# Replacing residues in a minibinder against a malonyltransferase

Target, [acyl-carrier-protein] S-malonyltransferase from an Actinomycetes bacterium: MARAATLEASSMAAVVGGEQEIVLDHLTNLGLFAANYNGKGQIVAAGSSAKIQELIDSPPPGTRVVGLAVAGAFHTSFMETAKVELGSLASSIRTENPKLLLWSNSDGARVDSGDKFLELLINQVSNPVRWDLTMDSMVSYGVSAVIELLPGGTLTGIAKRAMPGVATLALKSPEDLEKAVAFVREQV

Starting 65-residue binder: QEYSDEERVKVNIILKLNLFSDGDPEIQEINRQILDELVRRFDGERVEFQLSIRPSDSSALDALQ

Folding the sequences together gives this model.
Amino acid sequence: MARAATLEASSMAAVVGGEQEIVLDHLTNLGLFAANYNGKGQIVAAGSSAKIQELIDSPPPGTRVVGLAVAGAFHTSFMETAKVELGSLASSIRTENPKLLLWSNSDGARVDSGDKFLELLINQVSNPVRWDLTMDSMVSYGVSAVIELLPGGTLTGIAKRAMPGVATLALKSPEDLEKAVAFVREQV
Amino acid sequence: QEYSDEERVKVNIILKLNLFSDGDPEIQEINRQILDELVRRFDGERVEFQLSIRPSDSSALDALQ
């Protein structure tokens, strides 16, 4: 991962607001990629550091662009070398099928095969995270509560905005297990 | 009150997985234990647990909060 990032200077920036199609067209015109689709008007852009700086300097209409302190352009083709290395290591990993309903981050669909999910995770190294689609699937399925495991807090804000009416809890420490139990009992 | 499966409480558990570093295997073991204990404690109750695994990024999401 870090090696791939150092081969060509790359970075990421969050684009908040604006119309998604206009933002995506703007990124394409700059030669940048949409790395994360986080819902509620947030796209994380990734690509060369020079092009990320151009995005920051000339944001799309109605947006706010915030440069991110990251090591490289994750979830883009910039990471193909890291993806190949991960794929090689993963070929020796034995998987089991999920016992719980499992949602994909690539298209928001249910995954019922461990081998398929591992393949999706490996592909995610160089491909976008579609968390927006996953949250849409949760809402459509009737999810009433979400618990973010350790380290918690980074996704609960997004969930509150994207899934109003869905209760959220972020776990911050191992001792929060009992808080999680109480949280679930409140939902029953 | 128990007339359909749609009356089950549906709880999604979000697990973050860091593909871009060594990860933190101690944290992930704690997460596994938490998930297993939640499922065990509510076995037979009208609760459906689901799992979402998201590749962990840098602190991009934190910068916007």

The binder's first strand pairs with the target's backbone from Ser144 to Leu149, and its second pairs with Leu101 and Trp103. Its first helix covers Leu150, Leu177 and Val181, while its second reaches Leu68 and Thr154.

All structures and effects on binding here are a model's predictions, plausible but unmeasured. Each design is compared with the reference, the best design so far. Replacements are always in the binder.

## N31Y + L38V + R54S

How do two helix replacements fare alongside a serine in the second strand? The result is a predicted loss. Tyr31 lacks asparagine's hydrogen bond to the backbone of target Leu150, and Val38 hardly reaches Leu177 and Val181. Ser54 bonds to target Asn105 but gives up Asn38, Val129, Trp131 and Leu155. Any of these could contribute.

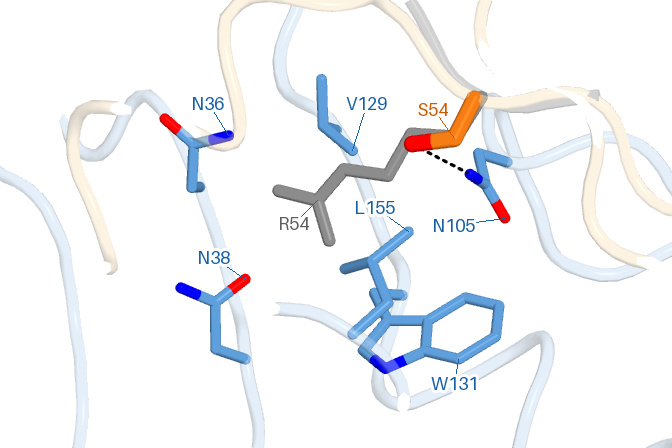
R54S, with the old side chain in gray, the new in orange, and target residues including Asn38, Asn105 and Trp131 in blue. These views use one predicted model apiece and draw its polar contacts as dashes; only those that persist from model to model count as bonds in the text.

## I30R + R41Q

What happens when the first helix acquires one arginine and sheds another? Predicted binding is essentially unchanged. Arg30 lies against target Leu150 and Pro174, as isoleucine does. Gln41 keeps target Val181 but loses the salt bridge to Glu178, suggesting that this bridge is dispensable.

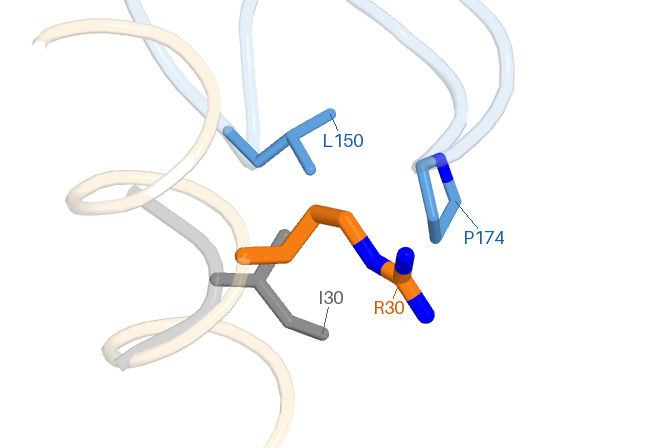
I30R beside target Leu150 and Pro174.

## V11I + Q50T

What does one replacement in each strand do? It brings a predicted gain, and this design becomes the reference. The longer Ile11 retains target Ala145, Ile147 and Val184 and adds Gln187. Thr50 preserves the hydrogen bond to target Trp103 and now also rests against it. Both are β-branched residues, which generally suit strands, and either may be responsible.

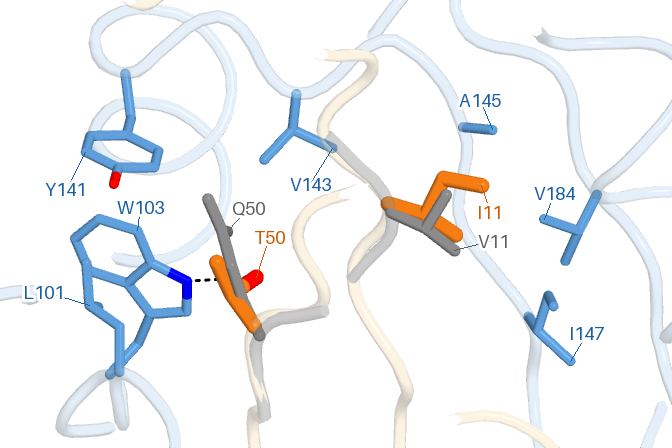
Q50T and V11I among target Trp103, Tyr141, Ile147 and Val184.

## K16T + I53Y

How does the binder respond to threonine at 16 and tyrosine at 53? A loss is predicted. Thr16 forfeits lysine's salt bridge to target Glu148 and its hydrogen bonds to Thr154 and the Pro151 backbone. Tyr53 extends its contacts to target Ser104 and Leu121, so the missing lysine is the likelier cause.

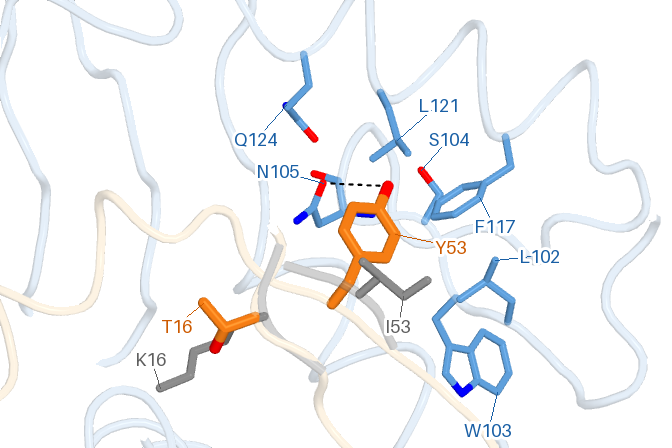
I53Y and K16T, with target Leu102, Asn105, Phe117 and Leu121.

## K16V + D62Q

What about valine at 16, with a neutral residue at 62? This too is a predicted loss. Val16 only grazes target Glu148 and Leu155, and Gln62 loosens the contact with Thr154. Both designs lacking Lys16 suffer, which suggests that its reach and positive charge matter.

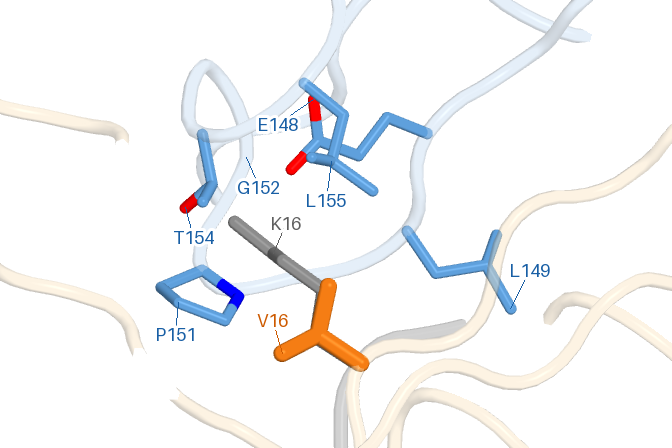
K16V near target Glu148, Pro151, Thr154 and Leu155.

## K10G + L17I

What follows from glycine in the first strand and isoleucine just beyond it? The pair gives a predicted loss. Gly10 still pairs with the target's backbone, but lysine's contacts with Tyr141, Gly142 and Val143 vanish, and glycine may loosen the strand. Ile17 sits more firmly against target Leu121, apparently without compensating.

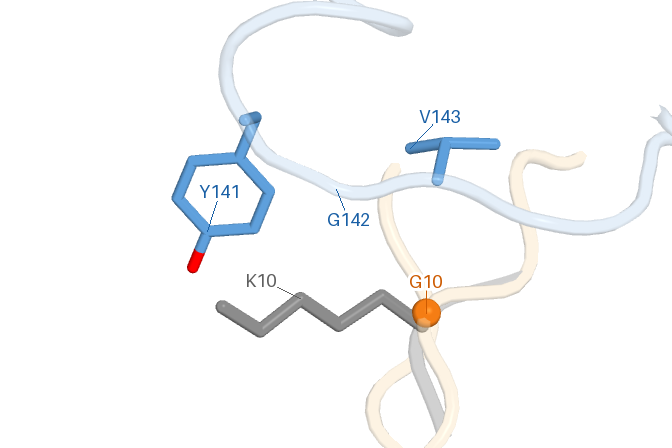
K10G beside target Tyr141, Gly142 and Val143.

## E48P + R54K

How does the second strand take proline and lysine? The predicted loss is large. Pro48 loses contact with target Tyr141, and proline, lacking a backbone NH, can distort a strand. Lys54 stays against target Trp131 and Leu155 but drops the hydrogen bond to Asn38. The two effects cannot be separated here.

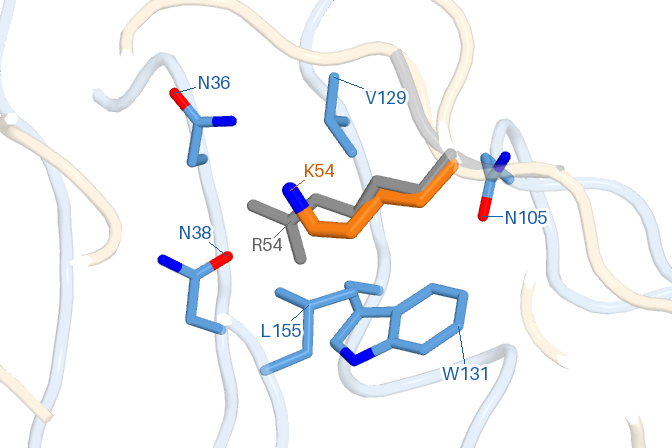
R54K near target Asn38, Trp131 and Leu155.

## L17V + L19Q + F49Y

What do two loop replacements and an added hydroxyl achieve? They make no appreciable predicted difference. Val17 gives up a marginal contact with target Leu121, while Gln19 forms a hydrogen bond to that residue's backbone. Tyr49 trades target Val184 for Leu100. These positions appear tolerant, unless their effects cancel.

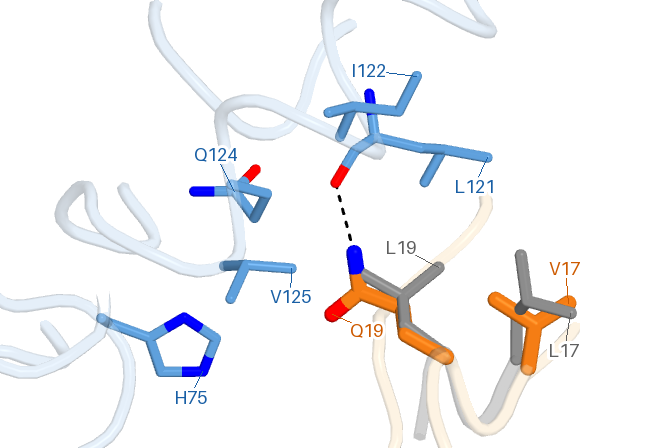
L19Q and L17V near target Leu121, Gln124 and Val125.

## I13V + L19V

What is the effect of shortening two hydrophobic side chains? The prediction stays level. Val13 keeps target Leu149 while releasing Ile147, and Val19 settles against Leu86, which leucine only brushes. The extra carbon seems unnecessary at either position.

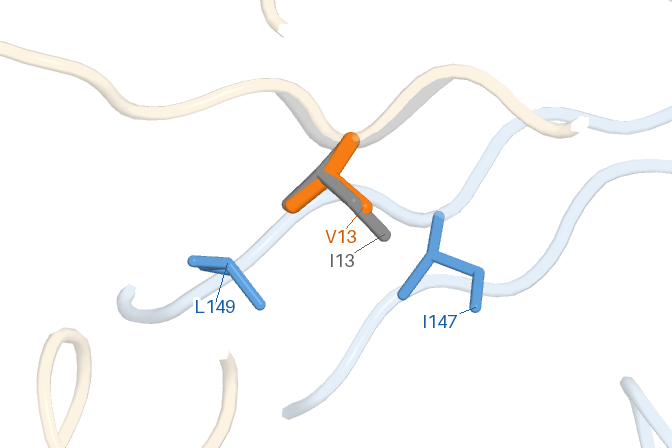
I13V beside target Ile147 and Leu149.

## E48L + R54F + A63Q

What if two charged strand residues turn hydrophobic and an alanine grows? A predicted gain follows, making this the reference. Leu48 rests on target Tyr141 without glutamate's hydrogen bond. Phe54 gives up Asn38 but covers Val129, Trp131 and Leu155, a greasy patch that plausibly suits a ring. Gln63 newly reaches target Leu68 and bonds to the Ala69 backbone. The credit belongs to the set.

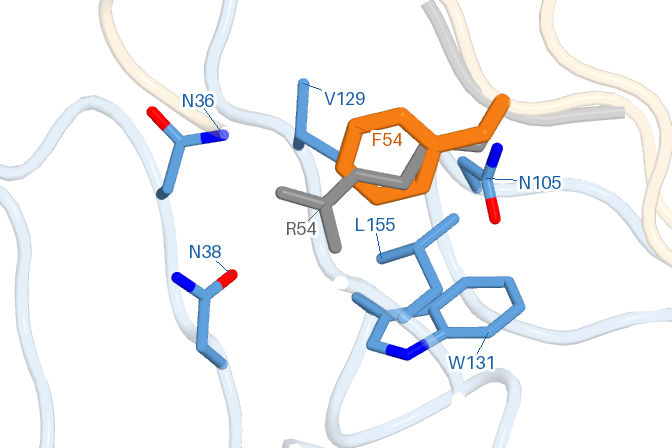
R54F with target Val129, Trp131 and Leu155.

## K10M + L48M

How does methionine do in both strands? It yields a predicted loss. Met10 reproduces lysine's contacts with the target, though without the charge. Met48 makes only glancing contact with target Leu101 and Tyr141, and binder Thr50 also slips off Tyr141. Poorer coverage of that ring may explain the result.

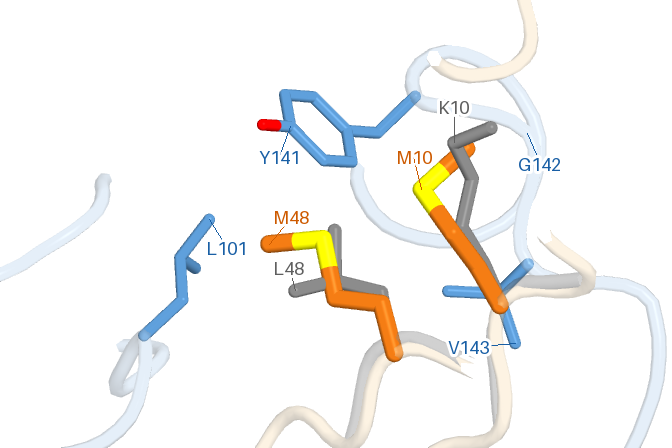
K10M and L48M around target Leu101, Tyr141 and Val143.

## F42L + A60Y

What comes of removing a ring from one helix and adding one to the other? The outcome is a predicted gain, and the reference moves to this design. Leu42 keeps target Val184 and Arg185 but loses Val181. Where alanine scarcely reaches the target, Tyr60 nestles among Met12, Leu68, Val70 and Phe74 and hydrogen-bonds to Asn36 and His75. Filling this space is the likelier source of the gain.

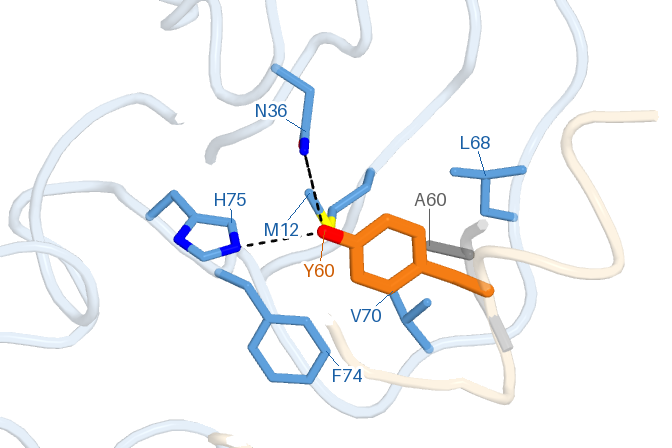
A60Y among target Met12, Asn36, Val70, Phe74 and His75.

## I30M + S58D

How do a flexible helix side chain and an acidic loop residue fare? Together they give a predicted gain and become the reference. Met30 spans target Leu150 and Pro174, where isoleucine in the preceding reference meets only Pro174. Asp58 forms hydrogen bonds to target Asn36 and His75, whereas serine has no lasting partner. Either could help.

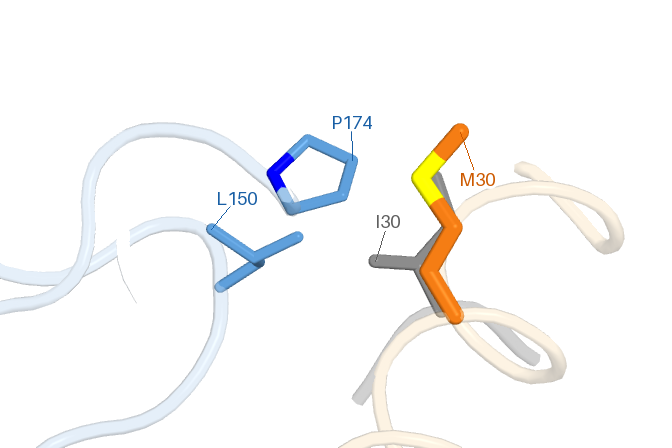
I30M beside target Leu150 and Pro174.

## I13V + Y60A

What happens with valine at 13 and alanine restored at 60? The design shows a predicted loss. Val13 keeps target Leu149, but Ala60 abandons Met12, Asn36 and Phe74. Since I13V also appears in an earlier neutral design, the missing tyrosine is probably responsible.

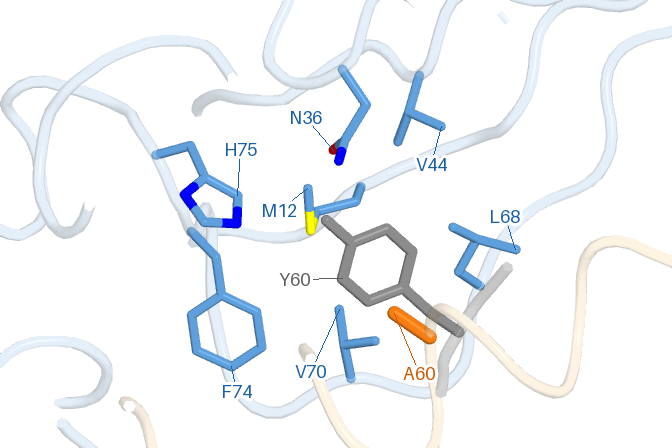
Y60A near target Met12, Asn36, Val70 and Phe74.

## L17H + L51N + L64I

What does replacing three leucines do? It leads to a predicted loss. His17 stays at the fringe of target Leu121. Asn51 maintains the strand pairing but loses target Leu102, and Ile64 loses Leu68. A polar amide probably fits poorly beside the target's Leu100 and Leu102, though its effect is not isolated.

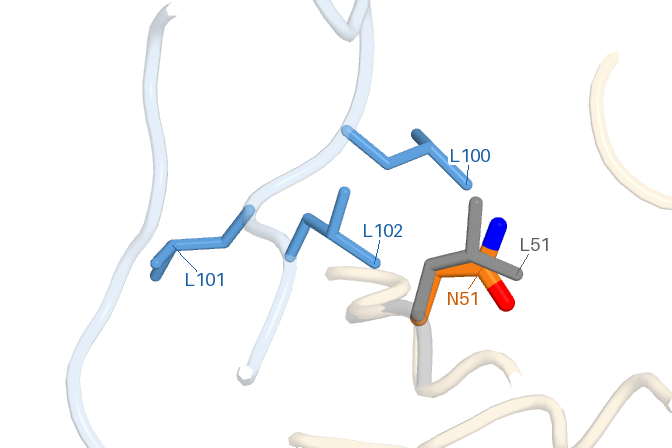
L51N beside target Leu100, Leu101 and Leu102.

## E37F + T50I

How do hydrophobic residues fare at 37 and 50? A large loss is predicted. Phe37 touches target Leu177, just as glutamate does. Ile50 keeps threonine's neighbours but cannot make the side-chain hydrogen bond to target Trp103, which both Gln50 and Thr50 provide. That may contribute, but the contacts hardly explain so steep a drop.

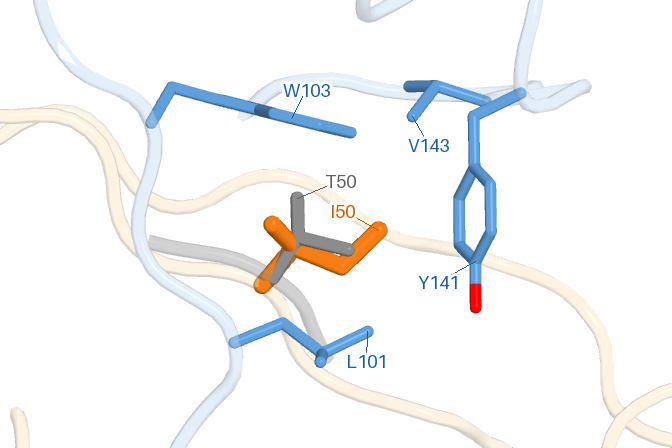
T50I with target Leu101, Trp103 and Tyr141.

## I34F + R46W

What do aromatic rings at 34 and 46 bring? They produce a large predicted loss. Phe34 adds target Pro174 and Leu177 to Leu150 and Leu171, while Trp46 adds Val184 and Arg185 to Val188. Meanwhile, binder Glu45 loses its salt bridge to Arg185. The rings may crowd the interface and shift the binder despite touching more of the target.

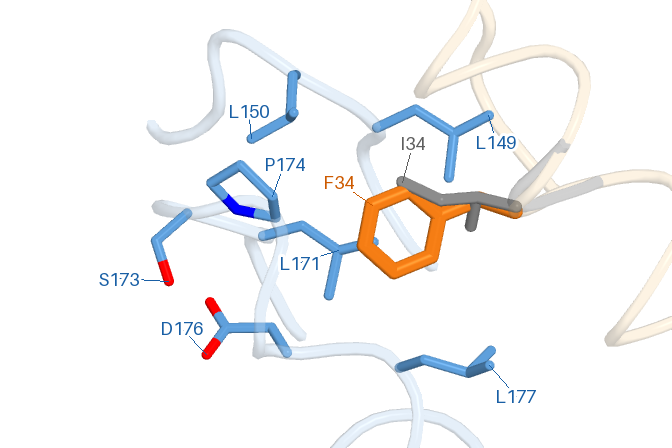
I34F among target Leu150, Leu171, Pro174 and Leu177.

## What this target wants from a binder

The best design carries V11I + I30M + F42L + E48L + Q50T + R54F + S58D + A60Y + A63Q. It shows a large predicted gain over the start, with a confidently modelled interface.

Its sequence is: QEYSDEERVKINIILKLNLFSDGDPEIQEMNRQILDELVRRLDGERVLFTLSIFPSDDSYLDQLQ

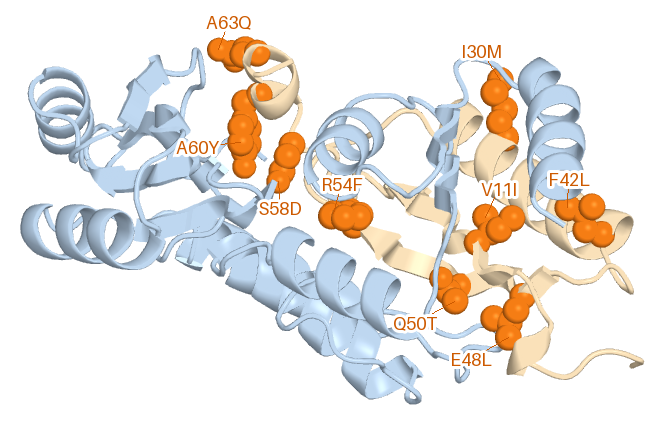
The final complex, with the target in pale blue, the binder in pale orange, and side chains that differ from the start as orange spheres.

The predictions favor two binder strands paired with the target's backbone and carrying hydrophobic side chains: Ile11 toward the target's Ile147 and Val184, Leu48 toward Tyr141, Leu51 toward Leu102, and Phe54 toward Trp131. In the binder's helices, they favor aliphatic residues at 30, 34, 38 and 42, and tyrosine at 60 to fill the space by target Met12 and Phe74.

The favored polar residues have specific partners. Binder Lys16 meets the target's Glu148, Thr50 meets Trp103, Asp58 meets Asn36 and His75, and Asn31 and Gln63 meet the backbone of Leu150 and Ala69, respectively. Binder positions 13, 19 and 41 appear more forgiving.

The predictions argue against glycine at 10, proline at 48, short side chains at 16 or 60, removing the polar group at 50, and bulky rings at 34 and 46 together. Because every replacement is tested in combination, these preferences for individual positions remain inferences.